# Fitting an antibody to an acidic edge of CIAO1

How does an antibody grip a surface where acidic side chains crowd around exposed strands? Charged groups and bare backbone offer partners, but each gives up water to make contact. The target here is the probable cytosolic iron-sulfur protein assembly protein CIAO1 homolog (isoform X1) of Acropora millepora.

Target sequence: MSGCLALLQTLKGHQDRIWSLSWNPSGTLLASCSGDKTIRVWGKEDDQWVCKTILEDGHQRTIRSVDWSPSGTCLASASFDATVCIWDNNSGEFESNATLEGHENEVKSVAWSPSGSLIATCGRDKSVWIWEVQEDNEYECASVLHSHSQDVKRVTWHPNKEILASCSYDDTIKFYKEDDDDWSCFDTLEGHEATVWAISFDSTGDKLGAS

Starting antibody Fv: VH: EVQLQESGPSLVKPSQTLSLTCSVTGDSNIDKQLSWIRKFPGNKLEYMGYIIGPSYTYYHPSLKSRISITRDTSKNQYYLQLNSVTTEDTATYYCARSRLYYWGQGTSVTVSS VL: DIVLTQSPATLSVTPGDSVSLSCRASQSRPRFFHWYQQKSHESPRLLIKYLSTLASGIPSRFSGSGSGTDFTLSINSVETEDFGMYFCQQRRAPRRTFGGGTKLEIK

The two are predicted to dock like this:
């Protein structure tokens, strides 16, 4: 039966549009986020995917993006309420342990760096924010980047290096790197090149910068 | 090369507002963190707070009721206000860039009647 | 807040000596530990970032180390330009705490 795809299961439960999905690093858990202001975490029991938990009461508006930390122990969620929540599973249950505030409008994307030491966020305020992950569930804003002229719709990290990419409704993709603890844009893709990158971004979700 | 220069009064009376300016040259990237630090007589350093981006600020809890950090992007300048000063606010005040990588030369402020 | 205790308060040495400056933290956070130098009539300068990484332009005679709550700045073969104040600093977002300083002076 080579080359044939079959529907394995339909996962139901969200009460509004599902905006984003994220697999944990081991591929055993799937996180989904929705306009119903919840995150659902799905896992397998007896060859059936079931909702293991519902993360709620962290956001006041649509959750637009969700991402697993590279350790698989945390989730980050970005919301139209201009905040990012960090959810920690160290106690055996996910709990909201931090809220990242600073964006002036809807946050549209969140992504953990491959090392887990940084989080990138972006949104309608046309900015890209870089947050340093510190011990004890603490976070510091390391940089705010205003390189785009329109809403920033997605951020993603290079899989092996601390290089960030962002795409925007200004029809560009921008690349950022750190020098001496300062982040700056070092490259921009425009036009046809940016369109191709934006399509790959959207079609693969969080896997665009895998290599 | 980034350069930071603090300026403002060297003498302020108790109960008044201390107002200082940090001028940044050689680096016009206003997205970077700008911090204020002070050094008391006796060489004790105290981190006061920072501003980054359009309005994201942090203030040390002991100062939160009295401190304000703001900026003017057109002048590439940052401002410290410290209200209701006492003689215990006598210090050398520094601004610093890039999470304390680059420091200004400092400006000495005495609070005295 | 993390309290940082530096010792000794003053260290008198002859150029060419090797020295170690101690900083003890009330909590263990070695990743976010930094050292600054301040010479007389100058502003502070970053020496060591993230426990052991030399800042740009800092000579290799400086090194940092530590584990748990005990941290050390080492200067191998002190030069006359090295005399001044040394401060340890640790951050816990978004706060930053400095030690009380060690004065390195000529014997």
């Amino acid at each position: 039966m080579s080359g044939c795809l079959a529907l394995l299961q339909t996962l139901k439960g969200h009460q509004d549009r599902i905006w984003s999905l994220s697999w944990n690093p081991s591929g055993t858990l799937l996180a989904s986020c929705s306009g119903d202001k919840t995150i659902r975490v799905w896992g397998k029991e007896d060859d059936q995917w079931v909702c293991k938990t519902i993360l709620e009461d962290g956001h006041q508006r649509t959750i637009r993006s969700v991402d697993w930390s590279p350790s698989g122990t945390c989730l980050a969620s970005a919301s139209f309420d201009a905040t990012v929540c960090i959810w920690d599973n160290n106690s055996g249950e996910f709990e909201s342990n931090a809220t990242l505030e600073g964006h002036e409008n809807e946050v549209k994307s969140v992504a953990w760096s491959p090392s887990g030491s940084l989080i990138a966020t972006c949104g309608r305020d046309k900015s890209v924010w870089i947050w340093e992950v510190q011990e004890d569930n603490e976070y510091e804003c390391a940089s705010v980047l205003h390189s785009h002229s329109q809403d920033v719709k997605r951020v993603t990290w290079h899989p092996n290096k601390e290089i960030l990419a962002s795409c925007s409704y200004d029809d560009t993709i921008k690349f950022y790197k750190e020098d001496d603890d300062d982040w700056s844009c070092f490259d921009t893709l425009e036009g046809h090149e940016a369109t191709v990158w934006a399509i790959s971004f959207d079609s693969t979700g969080d896997k665009l910068g895998a290599s | 090369e980034v350069q930071l220069q603090e300026s403002g009064p060297s003498l302020v009376k108790p109960s008044q507002t201390l107002s200082l300016t940090c001028s940044v040259t050689g680096d016009s990237n206003i997205d970077k963190q700008l911090s204020w630090i002070r050094k008391f007589p006796g060489n004790k350093l105290e981190y006061m707070g920072y501003i980054i981006g359009p309005s994201y600020t942090y203030y040390h809890p002991s100062l939160k009721s009295r401190i304000s950090i703001t900026r003017d992007t057109s002048k590439n300048q940052y401002y410290l206000q410290l209200n209701s000063v006492t003689t215990e606010d006598t210090a050398t005040y520094y601004c610093a860039r890039s999470r304390l990588y680059y420091w200004g030369q400092g400006t000495s402020v005495t609070v005295s009647s | 807040d993390i309290v940082l205790t530096q010792s000794p308060a003053t260290l008198s040495v002859t150029p060419g000596d090797s020295v170690s400056l101690s900083c003890r933290a009330s909590q263990s956070r070695p990743r976010f530990f930094h050292w600054y130098q301040q010479k007389s009539h100058e502003s502070p300068r970053l020496l060591i970032k993230y426990l052991s990484t030399l800042a740009s332009g800092i000579p290799s005679r400086f090194s940092g180390s530590g584990s748990g709550t005990d941290f050390t700045l080492s200067i191998n073969s002190v030069e006359t330009e090295d005399f001044g104040m040394y401060f340890c600093q640790q951050r816990r977002a978004p706060r930053r705490t400095f030690g009380g300083g060690t004065k390195l002076e000529i014997k």

All structures and outcomes here come from computation, not from an assay. Numbering is sequential along each chain. Antibody residues are marked HC (heavy chain) or LC (light chain), and unmarked residues are the target's. Each candidate is compared with the baseline, the best design so far.

## The central strand and its acidic neighbours

What do HC I52F and LC R92H do? HC Ile52 packs against Cys141, Ser143 and Val144, while LC Arg92 forms a salt bridge with Glu138.

Result: The candidate is predicted to bind far worse. Its pose is too uncertain to interpret, though crowding and lost charge are plausible causes.

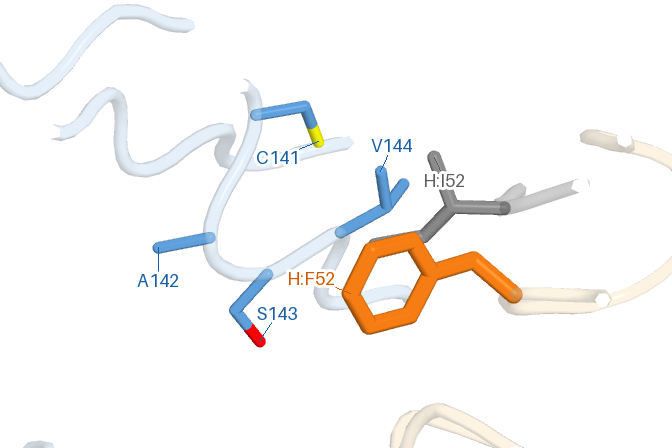
HC I52F beside Cys141 to Val144, with the old side chain gray, the new one orange and target residues blue. Throughout, dashed lines are the polar contacts of just the one model drawn; some don't hold up in repeat predictions, and the text doesn't count them.

What about LC R96H alone, replacing a salt bridge to Glu140?

Result: It is predicted to improve binding and becomes the baseline. LC His96 only grazes Glu140, and LC Arg91 trades Glu132 and Glu140 for Asp181. These contacts do not explain the gain.

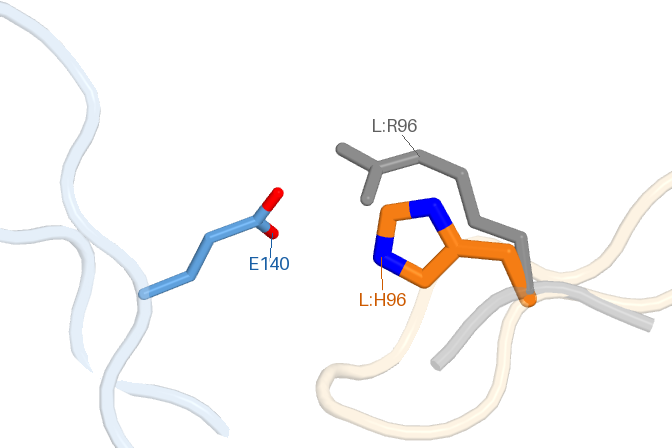
LC R96H near Glu140.

How do HC I52N/Y56K and LC R92T fare? HC Ile52 covers the strand, HC Tyr56 rests on Trp129 and Trp131, and LC Arg92 pairs with Asp136 and Glu138.

Result: They are predicted to impair binding severely, and no reliable pose emerges. Losing nonpolar packing and salt bridges together may be too much.

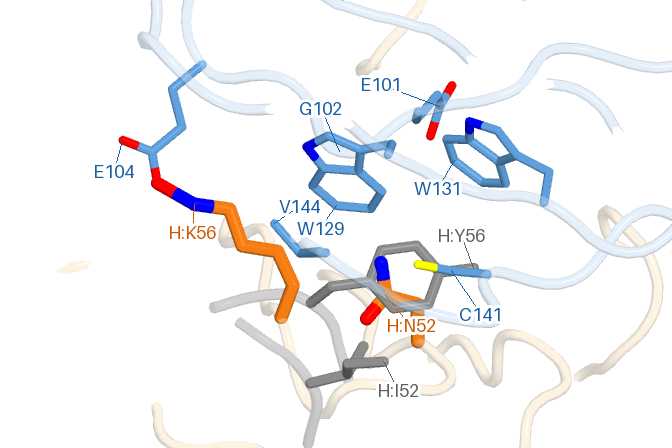
HC I52N/Y56K near Trp129, Trp131, Cys141 and Val144.

What follows from HC I52V/Y101R and LC A93G? HC Ile52 lies on the strand, HC Tyr101 against Asp180 and Asp181, and LC Ala93 against Glu140.

Result: This candidate is predicted to bind better, and all three mutations carry forward. HC Val52 keeps Ser143 and Val144, HC Arg101 bridges both aspartates, and LC Gly93 hydrogen-bonds through its backbone to Gln134. Charge matching probably contributes.

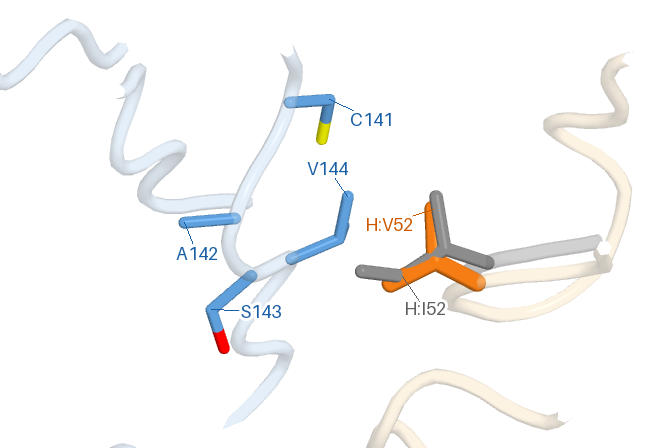
HC I52V beside Cys141 to Val144.

What changes with HC Q33H/S55R? HC Gln33 now only brushes Glu140 and Cys141, as HC Ser55 does Glu104.

Result: The pair is predicted to improve binding and joins the baseline. HC His33 hydrogen-bonds to the backbone of Cys141 and Ala142, and HC Arg55 bridges to Glu104. Turning marginal contacts into specific ones likely outweighs the salt bridges lost elsewhere.

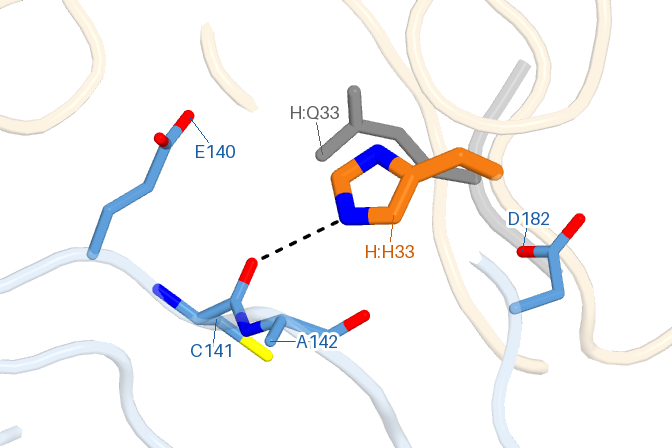
HC Q33H near Glu140, Cys141 and Ala142.

## The tryptophan patch and surrounding loops

What is the effect of HC Y56I/S98G and LC H96N? HC Tyr56 lies against Gly102, Trp129 and Cys141, HC Ser98 hydrogen-bonds to Asp182, and LC His96 skims Glu140.

Result: They are predicted to impair binding. HC Ile56 misses Cys141, HC Gly98 lacks the hydrogen-bonding hydroxyl, and LC Asn96 has no lasting contact. Any of these losses could matter.

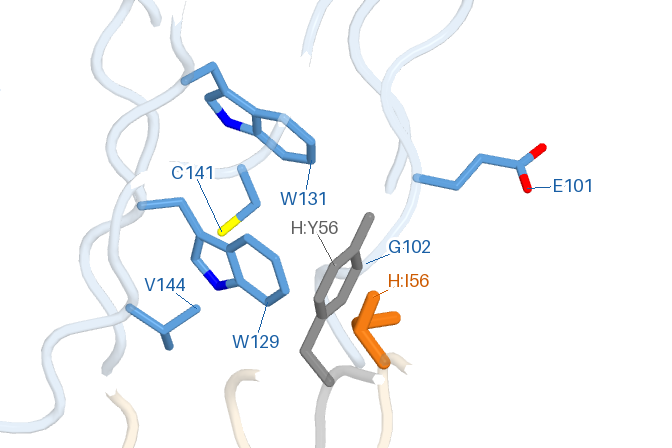
HC Y56I near Gly102, Trp129 and Cys141.

And HC Y56E with LC P30G/R91K? Besides HC Tyr56, these replace LC Pro30, which touches Glu135, and LC Arg91, again paired with Glu132 and Glu140.

Result: The candidate is predicted to bind worse. LC Lys91 keeps both bridges, but HC Glu56 retains only Trp129. A carboxylate probably substitutes poorly for a broad ring on this acidic surface.

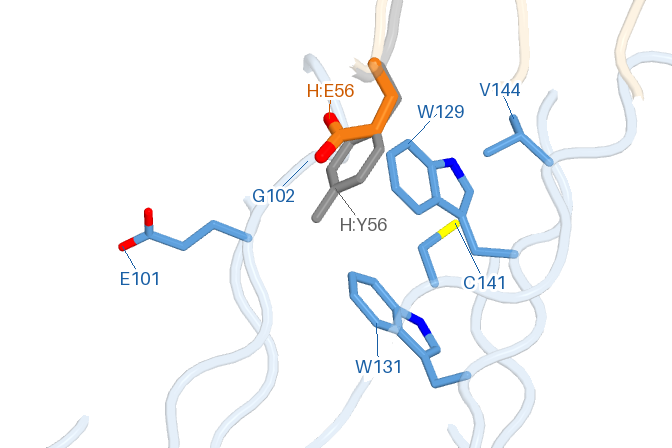
HC Y56E near Gly102, Trp129 and Cys141.

Where does LC F32W/P94F/R95Q lead? LC Phe32 contacts Glu132 and Gln134, LC Pro94 touches Glu140, and LC Arg95 bridges to Glu138.

Result: It is predicted to impair binding greatly. LC Trp32 gains a hydrogen bond to Gln134 but leaves Glu132, LC Phe94 makes only glancing contact, and LC Gln95 loses the bridge. Added bulk and lost charge may both hurt.

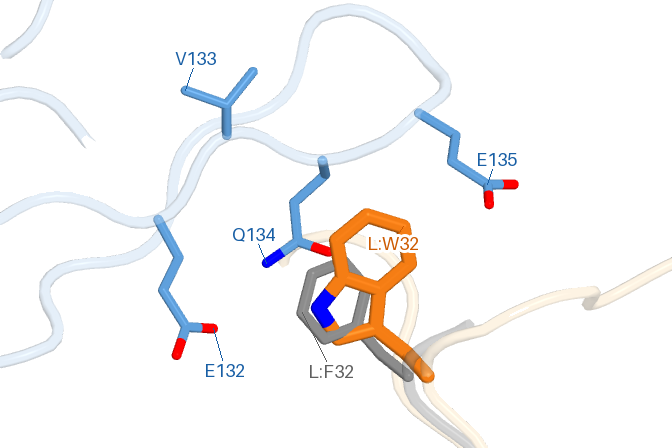
LC F32W beside Glu132 to Glu135.

## The acidic rim and flanking contacts

What happens with HC R55G/S98P/Y102Q? HC Arg55 pairs with Glu104, while HC Ser98 and HC Tyr102 hydrogen-bond to Asp182 and Asp180, respectively.

Result: The candidate is predicted to bind much worse. All three polar links vanish, although HC Pro98 still touches Asp182. The carboxylates likely need partners that donate hydrogen bonds.

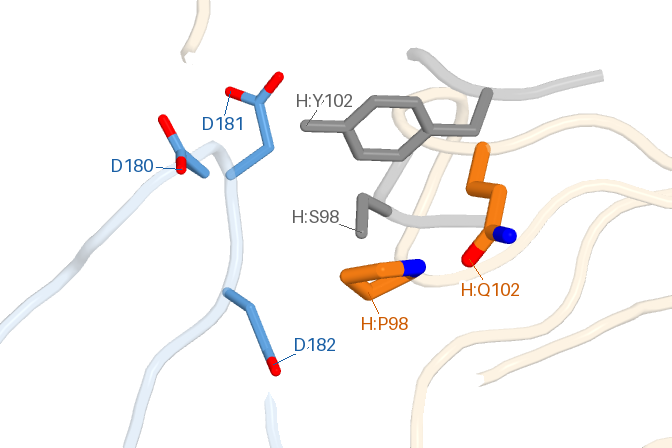
HC S98P/Y102Q near Asp180 to Asp182.

How about HC N29S/Y50I and LC G93D? HC Asn29 grazes Trp183 and Ser184, HC Tyr50 brushes Glu140 and Cys141, and the LC Gly93 backbone bonds to Gln134.

Result: These are predicted to impair binding sharply, with no dependable pose. An aspartate near Glu138 and Glu140 may be repelled, but it is not tested alone.

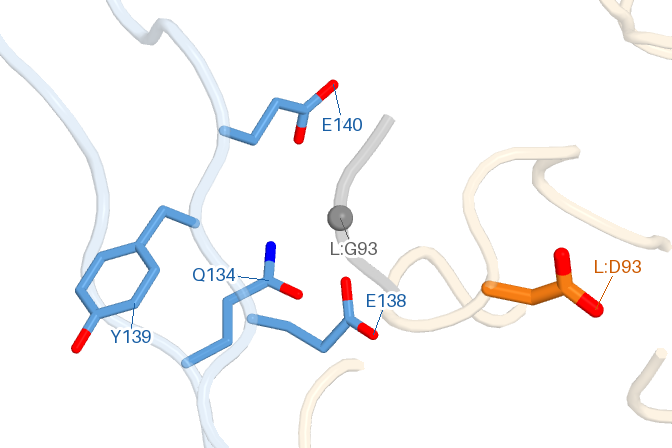
LC G93D, laid onto the earlier design's pose, near Gln134, Glu138 and Glu140.

What does LC P30G/T53E/R92K bring? LC Pro30 touches Glu135, LC Thr53 has no persistent contact, and LC Arg92 bridges Asp136 and Glu138.

Result: This candidate is predicted to bind better and becomes the baseline. LC Lys92 keeps only packing against Glu138, LC Glu53 stays clear, and the LC Arg31 backbone gains a hydrogen bond to Glu135. That bond also accompanied LC P30G earlier, suggesting that glycine lets the loop adjust, though it leaves the gain only partly explained.

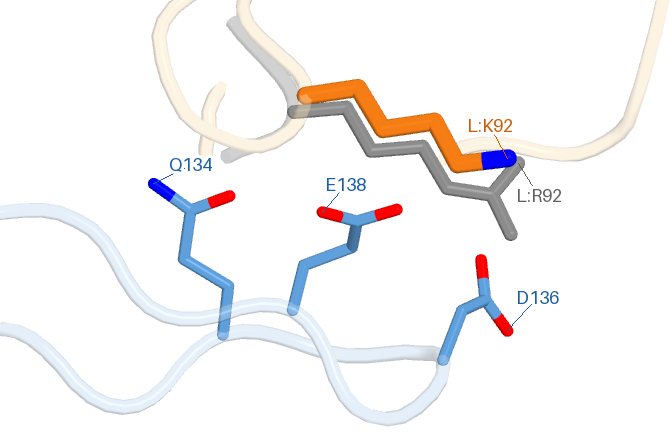
LC R92K near Gln134, Asp136 and Glu138.

What comes of HC G53F/Y56L and LC R29Y? HC Gly53 skims Val144, HC Tyr56 covers its patch, and LC Arg29 pairs with Asp136.

Result: They are predicted to impair binding. HC Phe53 reaches His146, but HC Leu56 holds only Trp129, and LC Tyr29 swaps a salt bridge for packing. Every HC Tyr56 replacement has fared poorly, suggesting that the ring matters, although none came alone.

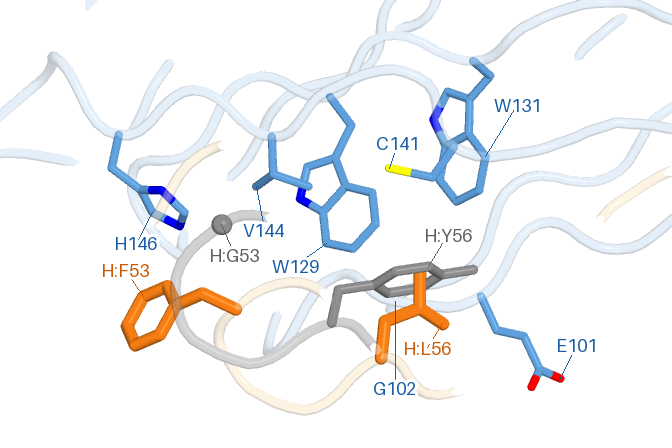
HC G53F/Y56L near Trp129, Val144 and His146.

What about HC K32R/P54R, where HC Lys32 rests against Asp182 and HC Pro54 against His146?

Result: The candidate is predicted to bind about as well, so the baseline stays. HC Arg32 adds a bridge to Asp182 and HC Arg54 still touches His146. Another salt bridge apparently guarantees nothing.

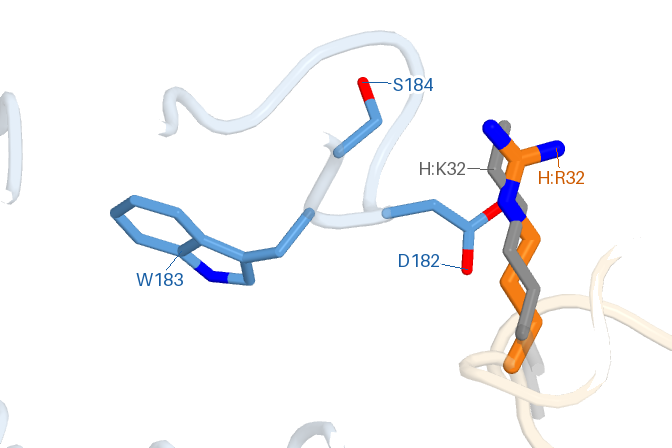
HC K32R near Asp182, Trp183 and Ser184.

What if HC R101Y and LC G93A restore two starting residues? HC Arg101 touches Asp180 and bridges to Asp181, while LC Gly93 bonds to Gln134.

Result: The pair is predicted to impair binding. LC Ala93 keeps the backbone bond, whereas HC Tyr101 offers a hydrogen bond and packing without charge. The lost charge is a likely cause, though nearby LC contacts also disappear.

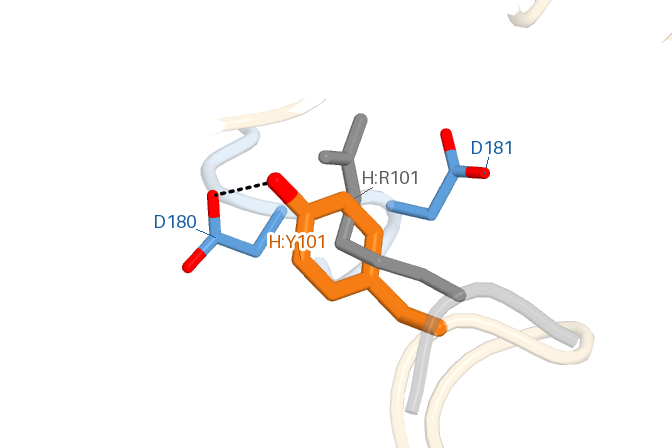
HC R101Y near Asp180 and Asp181.

How does HC P54R/Y58R/R101K compare? HC Pro54 contacts His146, HC Tyr58 has no stable partner, and HC Arg101 pairs with Asp181.

Result: It is predicted to bind better and is kept. HC Arg58 reaches Glu138, and HC Lys101 bridges Asp180 and Asp182 while bonding to the Asp180 backbone. HC Arg54 makes little contact, so the other two mutations are likelier contributors.

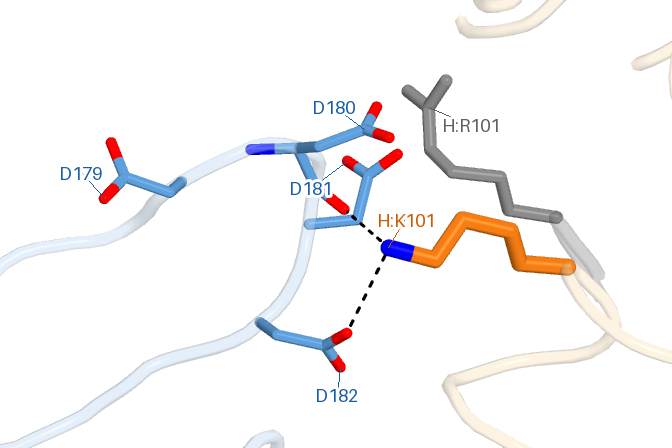
HC R101K beside Asp179 to Asp182.

## What this surface wants

That candidate is the overall best and is predicted to bind far better than the start. It carries HC Q33H/I52V/P54R/S55R/Y58R/Y101K and LC P30G/T53E/R92K/A93G/R96H.

Final sequence: VH: EVQLQESGPSLVKPSQTLSLTCSVTGDSNIDKHLSWIRKFPGNKLEYMGYIVGRRYTRYHPSLKSRISITRDTSKNQYYLQLNSVTTEDTATYYCARSRLKYWGQGTSVTVSS VL: DIVLTQSPATLSVTPGDSVSLSCRASQSRGRFFHWYQQKSHESPRLLIKYLSELASGIPSRFSGSGSGTDFTLSINSVETEDFGMYFCQQRKGPRHTFGGGTKLEIK

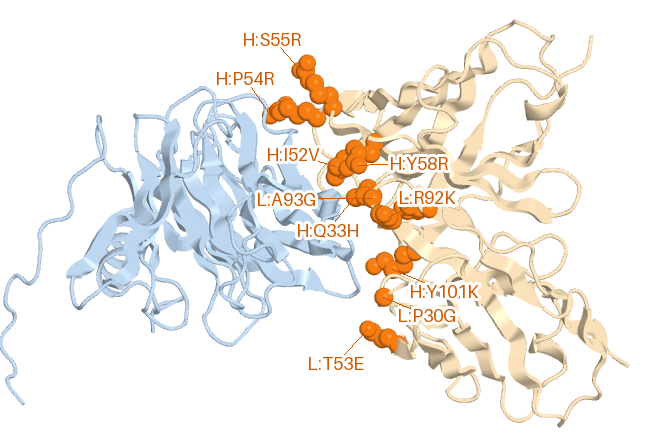
The final complex, with the target pale blue, the binder pale orange and side chains that differ from the start as orange spheres.

The predictions favor positive side chains that reach particular carboxylates: HC Arg55 for Glu104, HC Arg58 for Glu138, HC Arg99 and LC Arg91 for Glu132 and Glu140, LC Arg29 and LC Lys92 for Asp136, and HC Lys101 for Asp180 and Asp182. HC Ser98 adds a hydrogen bond to Asp182.

In the centre, they favor compact, nonpolar HC Val52 over Ser143 and Val144, aromatic HC Tyr56 over Trp129, and hydrogen bonds from HC Asp31 and HC His33 to the strand's backbone. Glycines at LC 30 and 93 appear to suit backbone bonding to Glu135 and Gln134.

They argue against bulky or polar residues at HC 52, losing the ring at HC 56, and placing acids beside the target's carboxylates. Positive charge is not always preferred, however: the only mutation tested alone, LC R96H, removes an arginine and is predicted to improve binding.